# Side-chain swaps in a minibinder against a HigA2-like protein

A binder that covers a mixed protein surface has to shield hydrophobic side chains from water without leaving the polar groups beside them unpaired. That was the problem at this largely helical site on a HigA2-like helix-turn-helix domain-containing protein from Xanthomonadaceae.

Target sequence: MKTQNIYALFSSDPAEFNKQALKGKLGITLIQLIRANGWNQSAASEHLKVAQPRVSDLMRGKLDRFSIDALMELMFRAGYMFDYEFGFPDGEHAPPRLEMKLKKAML

Starting minibinder, 69 residues: MSYFDEVYIEVLKLIEEFRKKYPKEERAYQKILKLAEMAKNDDFLKFHLFFILNNPKFLENFIERVKKQ

The predicted pose of the binder on its target:
Amino acid sequence: MKTQNIYALFSSDPAEFNKQALKGKLGITLIQLIRANGWNQSAASEHLKVAQPRVSDLMRGKLDRFSIDALMELMFRAGYMFDYEFGFPDGEHAPPRLEMKLKKAML
Amino acid sequence: MSYFDEVYIEVLKLIEEFRKKYPKEERAYQKILKLAEMAKNDDFLKFHLFFILNNPKFLENFIERVKKQ
């Protein structure tokens, strides 16, 4: 079973369930990062430049209190970046192709 | 004891809270139990359920959708 389909069980609006699937992936990644680094909420607050109550909301799974923009900002502060691929077909009516990969920046 | 296991324990607690809050919603409860069973072997599903079960709007929408089936 593909994990991106589970939110469709809870909403019939494609904009909504796709937004929530994205937020879930971002939330999982941020929580895993915090736990992997052994950060308590104060340390996470310092490293991610976010107030401690916001770290508490994240760790408690309250993703409804975050916009995608807010979560993306945390991802970028954690060192993630987008790797893009664009395709513009020759026909003026053909839709463009956009592929995006969010991954940790290489050092 | 991975942190995925810690999340799954929390998911099970949230399912009990769902049952207490919505005691007459048997179909919704059974569907959530099936998802939790699938999550035993799917670490990403553990986290997705954790987020879903902590979102009251999602749960209320789910109950309505199940009633329409």

All structures and effects on binding came from a predictive model's assessment of the interface, and none was measured. Each candidate was made from the best design so far, the incumbent, and compared with it.

## N61W

Asn61, in binder helix 4, only grazed target Phe10. The tryptophan candidate ranked worse. It could not be placed reliably on the target, so no contacts explained the result.

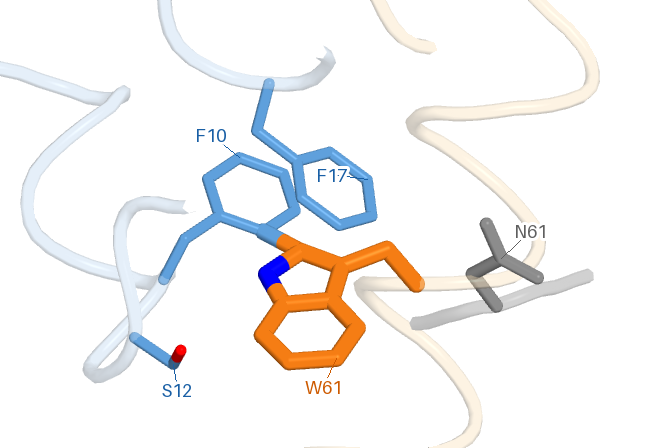
N61W near target Phe10, Ser12 and Phe17, with the old side chain gray, the new one orange and target residues blue. Throughout, dashed lines are the polar contacts of just the one model drawn; the text counts only contacts that most of the models share.

## N54T

In binder helix 3, Asn54 hydrogen-bonded to the backbone of target Arg60. Threonine was predicted to impair binding. The binding mode became uncertain, possibly because the shorter side chain could not reach that backbone.

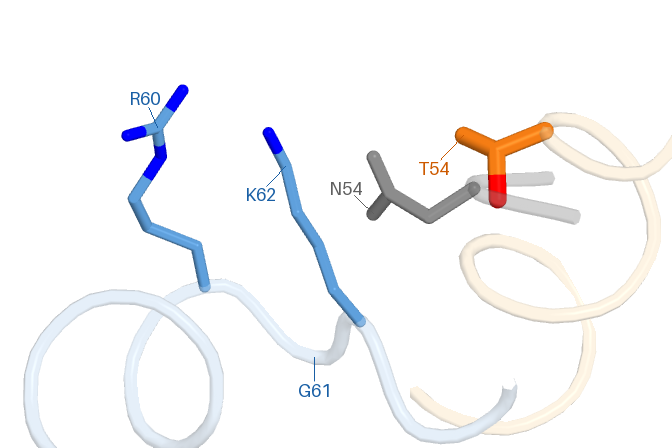
N54T beside target Arg60, Gly61 and Lys62.

## L45A

Binder Leu45, also in helix 3, rested against target Ile6. Trimming it to alanine brought a large predicted loss. No dependable arrangement emerged, but leucine's bulk may have supported either the interface or the binder's own fold.

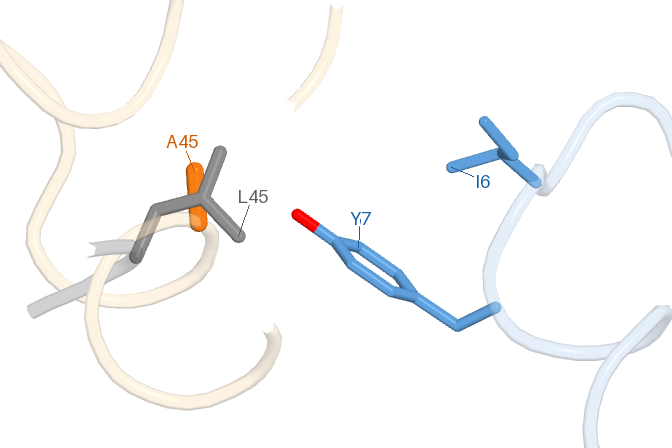
L45A with target Ile6 and Tyr7.

## F51H

Binder Phe51 lay across target Gly24, Gly27, Ile28, Ile31, Gly61 and Leu63. With histidine, predicted affinity increased, and this candidate became the incumbent.

His51 kept the Leu63 contact and hydrogen-bonded to target Tyr7 and Gln20, which probably suited a compact ring able to donate and accept hydrogen bonds. Elsewhere, binder Tyr3 gained a hydrogen bond to the target's Met59 backbone, while binder Glu6 lost its salt bridge to target Arg35.

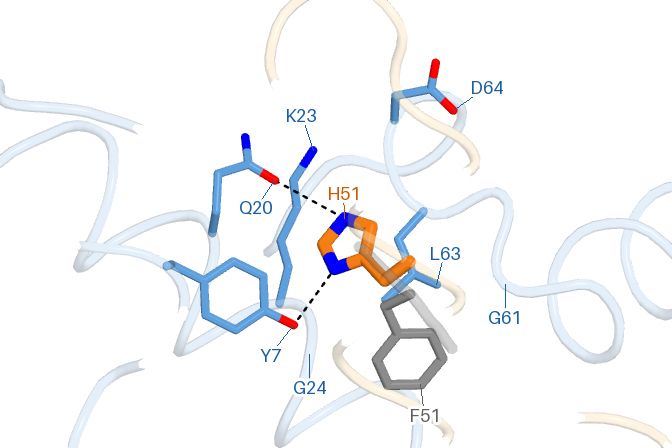
F51H among target Tyr7, Gln20, Gly24 and Leu63.

## L35I

From binder helix 2, Leu35 touched target Ile6, Leu9 and Phe10. Isoleucine left the ranking essentially unchanged and was not adopted. It reached only Phe10, suggesting that the other two contacts were dispensable or that small shifts elsewhere offset them.

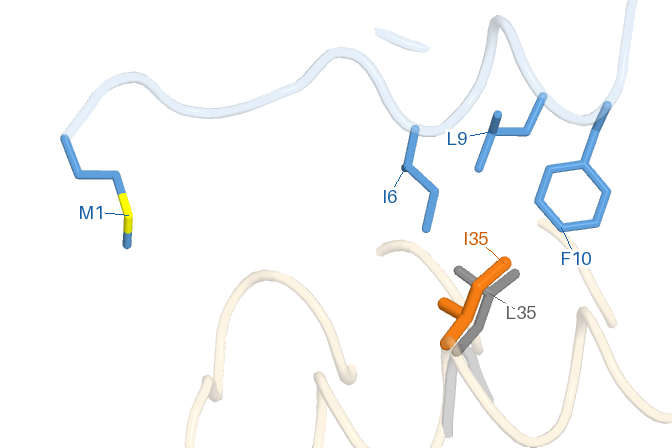
L35I near target Ile6, Leu9 and Phe10.

## F4Q

Phe4, in binder helix 1, leaned on target Ile28 and Arg35. The swap to glutamine gave a predicted loss. Gln4 merely brushed target Gln32, and its polar amide was probably a poor substitute for a hydrophobic group.

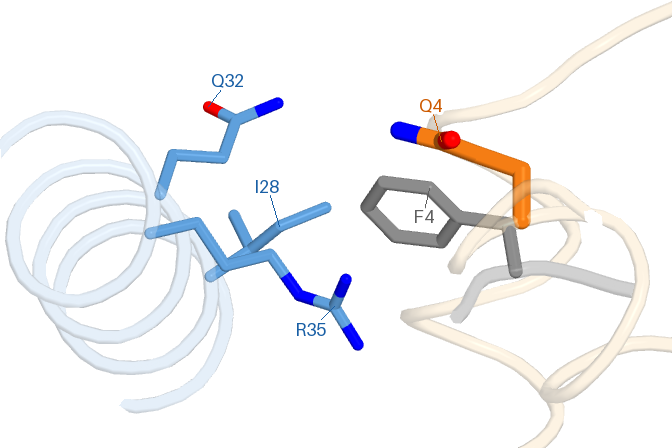
F4Q facing target Ile28, Gln32 and Arg35.

## N55S

Asn55, in a binder loop, made marginal contact with target Asp64. Serine ranked better and was carried forward. Ser55 formed a hydrogen bond to Asp64, so its shorter side chain may have put a donor at a more suitable distance. Binder Phe58 also picked up contacts with target Ser11 and Glu16.

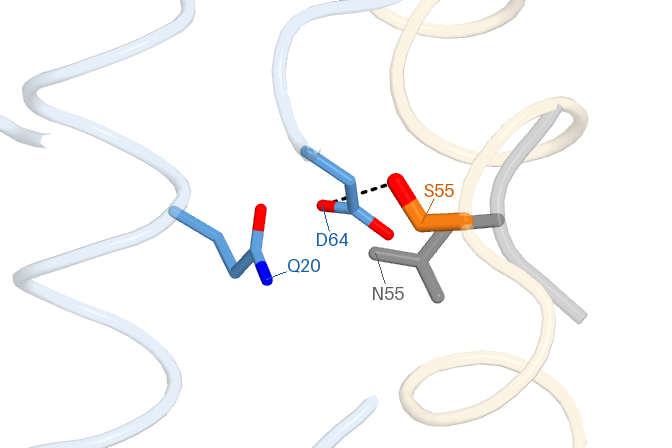
N55S with target Gln20 and Asp64.

## F62I

Binder Phe62, in helix 4, met target Phe10. Predicted affinity decreased with isoleucine. Ile62 still touched Phe10, and new hydrogen bonds to the target backbone appeared nearby, so the contacts gave no clear explanation. A broad ring may simply have covered Phe10 better.

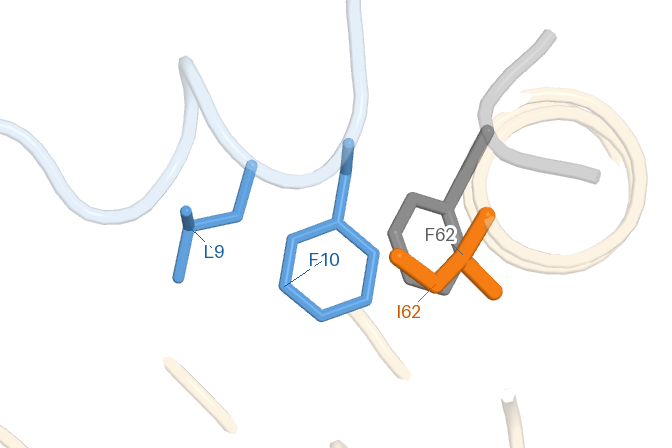
F62I against target Leu9 and Phe10.

## Y3M and F44L

Binder Tyr3 touched target Ile31, Arg35 and Met59 and hydrogen-bonded to the Met59 backbone, while binder Phe44 touched target Ile28 and Gln32. Swapping them for methionine and leucine, respectively, ranked far worse. The modelled complex was unreliable. Removing the tyrosine hydroxyl may have mattered, but neither swap was tested alone.

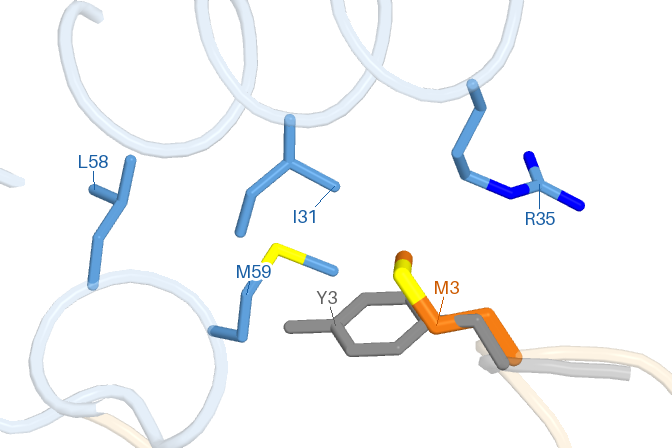
Y3M, with the variant laid onto the earlier design's pose, near target Ile31, Arg35 and Met59.

## H51Y

Binder His51 sat against target Tyr7, Gln20 and Leu63, with a hydrogen bond to Gln20. Tyrosine was predicted to impair binding severely. Tyr51 kept that bond, but binder Ser55 lost its own to target Asp64, and binder Phe58 parted from target Ser11 and Glu16. Since histidine had also outranked phenylalanine, a six-membered ring may have been too large to let its neighbours settle.

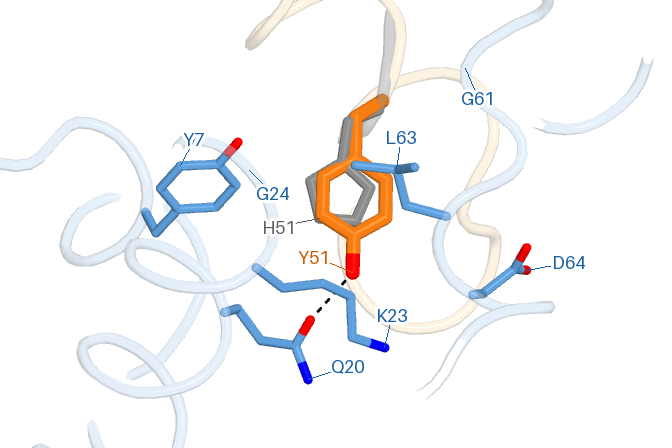
H51Y among target Tyr7, Gln20, Leu63 and Asp64.

## I52Y and N54Y

Binder Ile52 nestled among target Ile6, Tyr7 and Phe10, and binder Asn54 bonded to the target's Arg60 backbone. Tyrosine at both positions produced a large predicted loss. The candidate had no trustworthy placement. Crowding at 52 and a lost hydrogen bond at 54 were both plausible, but could not be separated.

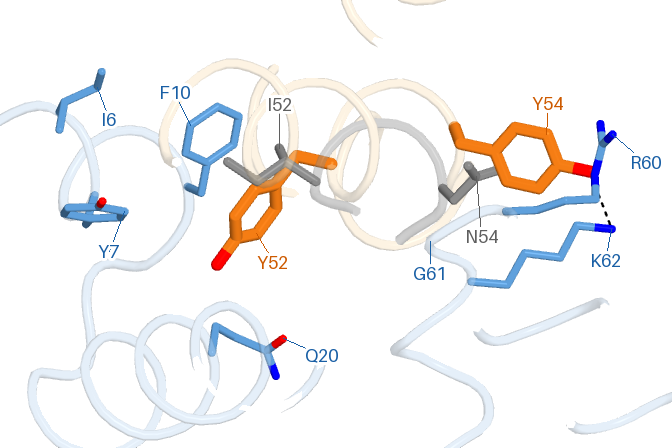
I52Y and N54Y with target Ile6, Tyr7, Phe10 and Arg60.

## F47M

Phe47, in binder helix 3, covered target Gly27, Ile28, Ile31, Gly61 and Leu63. With methionine, predicted affinity decreased sharply. The new contacts could not be assigned with confidence. Glycines leave the backbone exposed, and a flat, rigid ring probably fitted that surface better than a flexible chain.

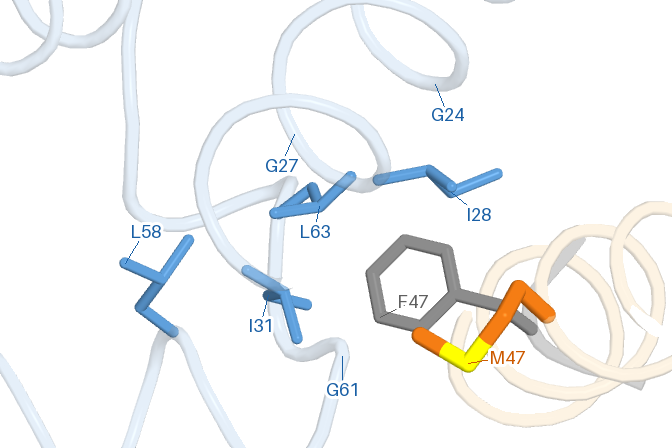
F47M over target Gly27, Ile28, Ile31, Gly61 and Leu63.

## F50L

Binder Phe50 lay against target Arg60 and Gly61. Leucine was predicted to improve binding and entered the incumbent. It touched the same two residues, leaving the gain unexplained by contacts, although a smaller side chain may have fitted more easily where the target helix ended.

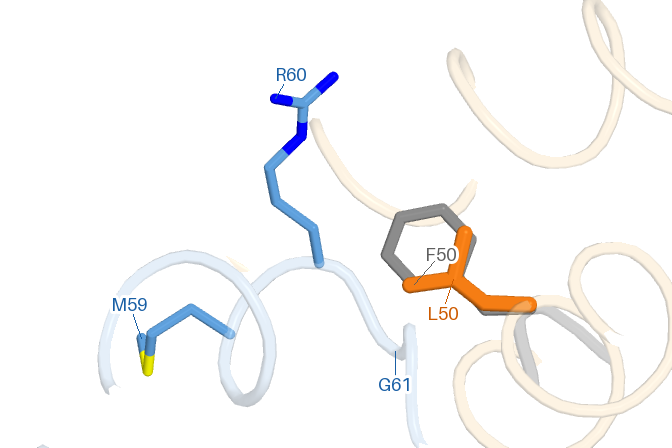
F50L beside target Met59, Arg60 and Gly61.

## F58V

From binder helix 4, Phe58 spanned target Tyr7, Phe10, Ser11, Glu16, Phe17 and Gln20. Valine ranked worse. Of those partners only Phe10 and Gln20 remained, suggesting that the short, branched side chain lacked reach.

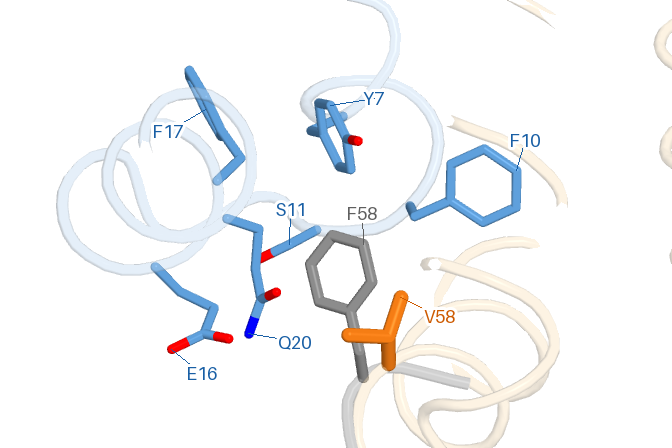
F58V near target Tyr7, Phe10, Glu16 and Gln20.

## F44E and F58M

Glutamate replaced binder Phe44, which had touched target Ile28 and Gln32, and methionine replaced binder Phe58 on the target patch around Tyr7, Phe10 and Gln20. The pair yielded a predicted gain, and both swaps were kept.

Glu44 formed a salt bridge with target Lys25 while staying against Ile28. Met58 retained Phe10 and Gln20 and, unlike valine, Tyr7. Charge pairing and a long, adaptable side chain could each have contributed, but no candidate isolated either.

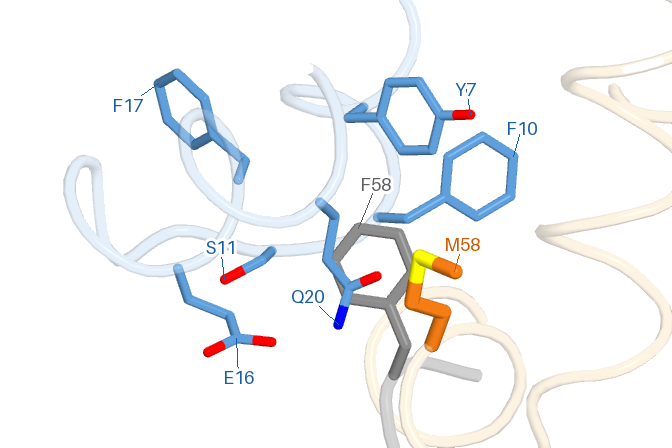
F58M with target Tyr7, Phe10 and Gln20.

## F4L

Binder Phe4 now contacted target Ile28, Gln32 and Arg35. Leucine made no appreciable difference to predicted affinity, so the incumbent stood. Leu4 scarcely reached Ile28. Glutamine had also shed contacts but ranked worse, which suggested that hydrophobic character mattered more here than direct contact.

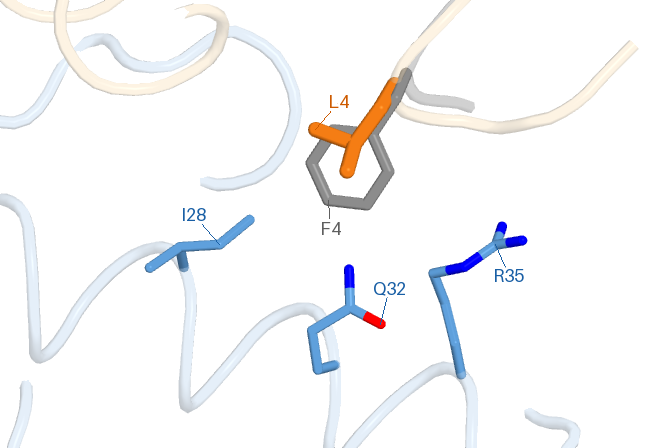
F4L facing target Ile28, Gln32 and Arg35.

## The final design

The best design combined F44E, F50L, F51H, N55S and F58M. It ranked far better than the start, and its interface was predicted with confidence.

Final sequence: MSYFDEVYIEVLKLIEEFRKKYPKEERAYQKILKLAEMAKNDDELKFHLLHILNSPKMLENFIERVKKQ

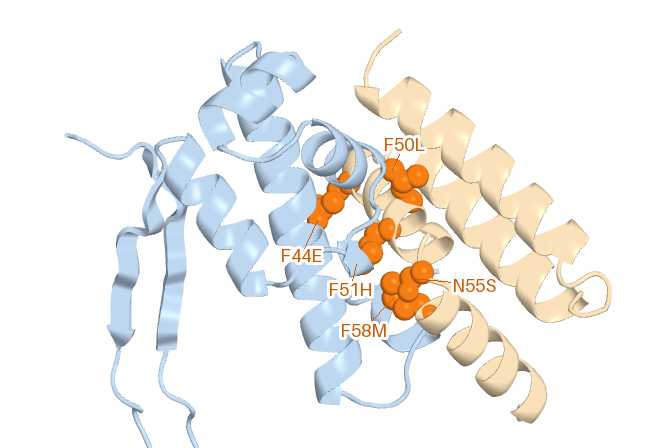
The final complex, with the target pale blue, the binder pale orange and side chains that differ from the start as orange spheres.

## What this target wants from a binder

The predictions favored an interface centred on binder helix 3, with an aromatic ring at 47 over the target's glycine-lined surface and leucine at 45 and 50. Binder Leu35, Ile52, Met58 and Phe62 gathered around target Phe10, with a long side chain preferred at 58 and a ring at 62. In binder helix 1, Tyr3 reached the target's Met59 backbone, and position 4 accepted phenylalanine or leucine.

The favored polar groups each had a partner. Binder His51 paired with target Tyr7 and Gln20, binder Asn54 with the target's Arg60 backbone, and binder Ser55 with target Asp64. Binder Glu44 met target Lys25, although its separate value remained unknown.

The predictions argued against six-membered rings at binder position 51, tryptophan at 61, glutamine at 4, alanine at 45, methionine at 47, and the beta-branched residues tried at 54, 58 and 62. Y3M with F44L and I52Y with N54Y were strongly disfavored as pairs.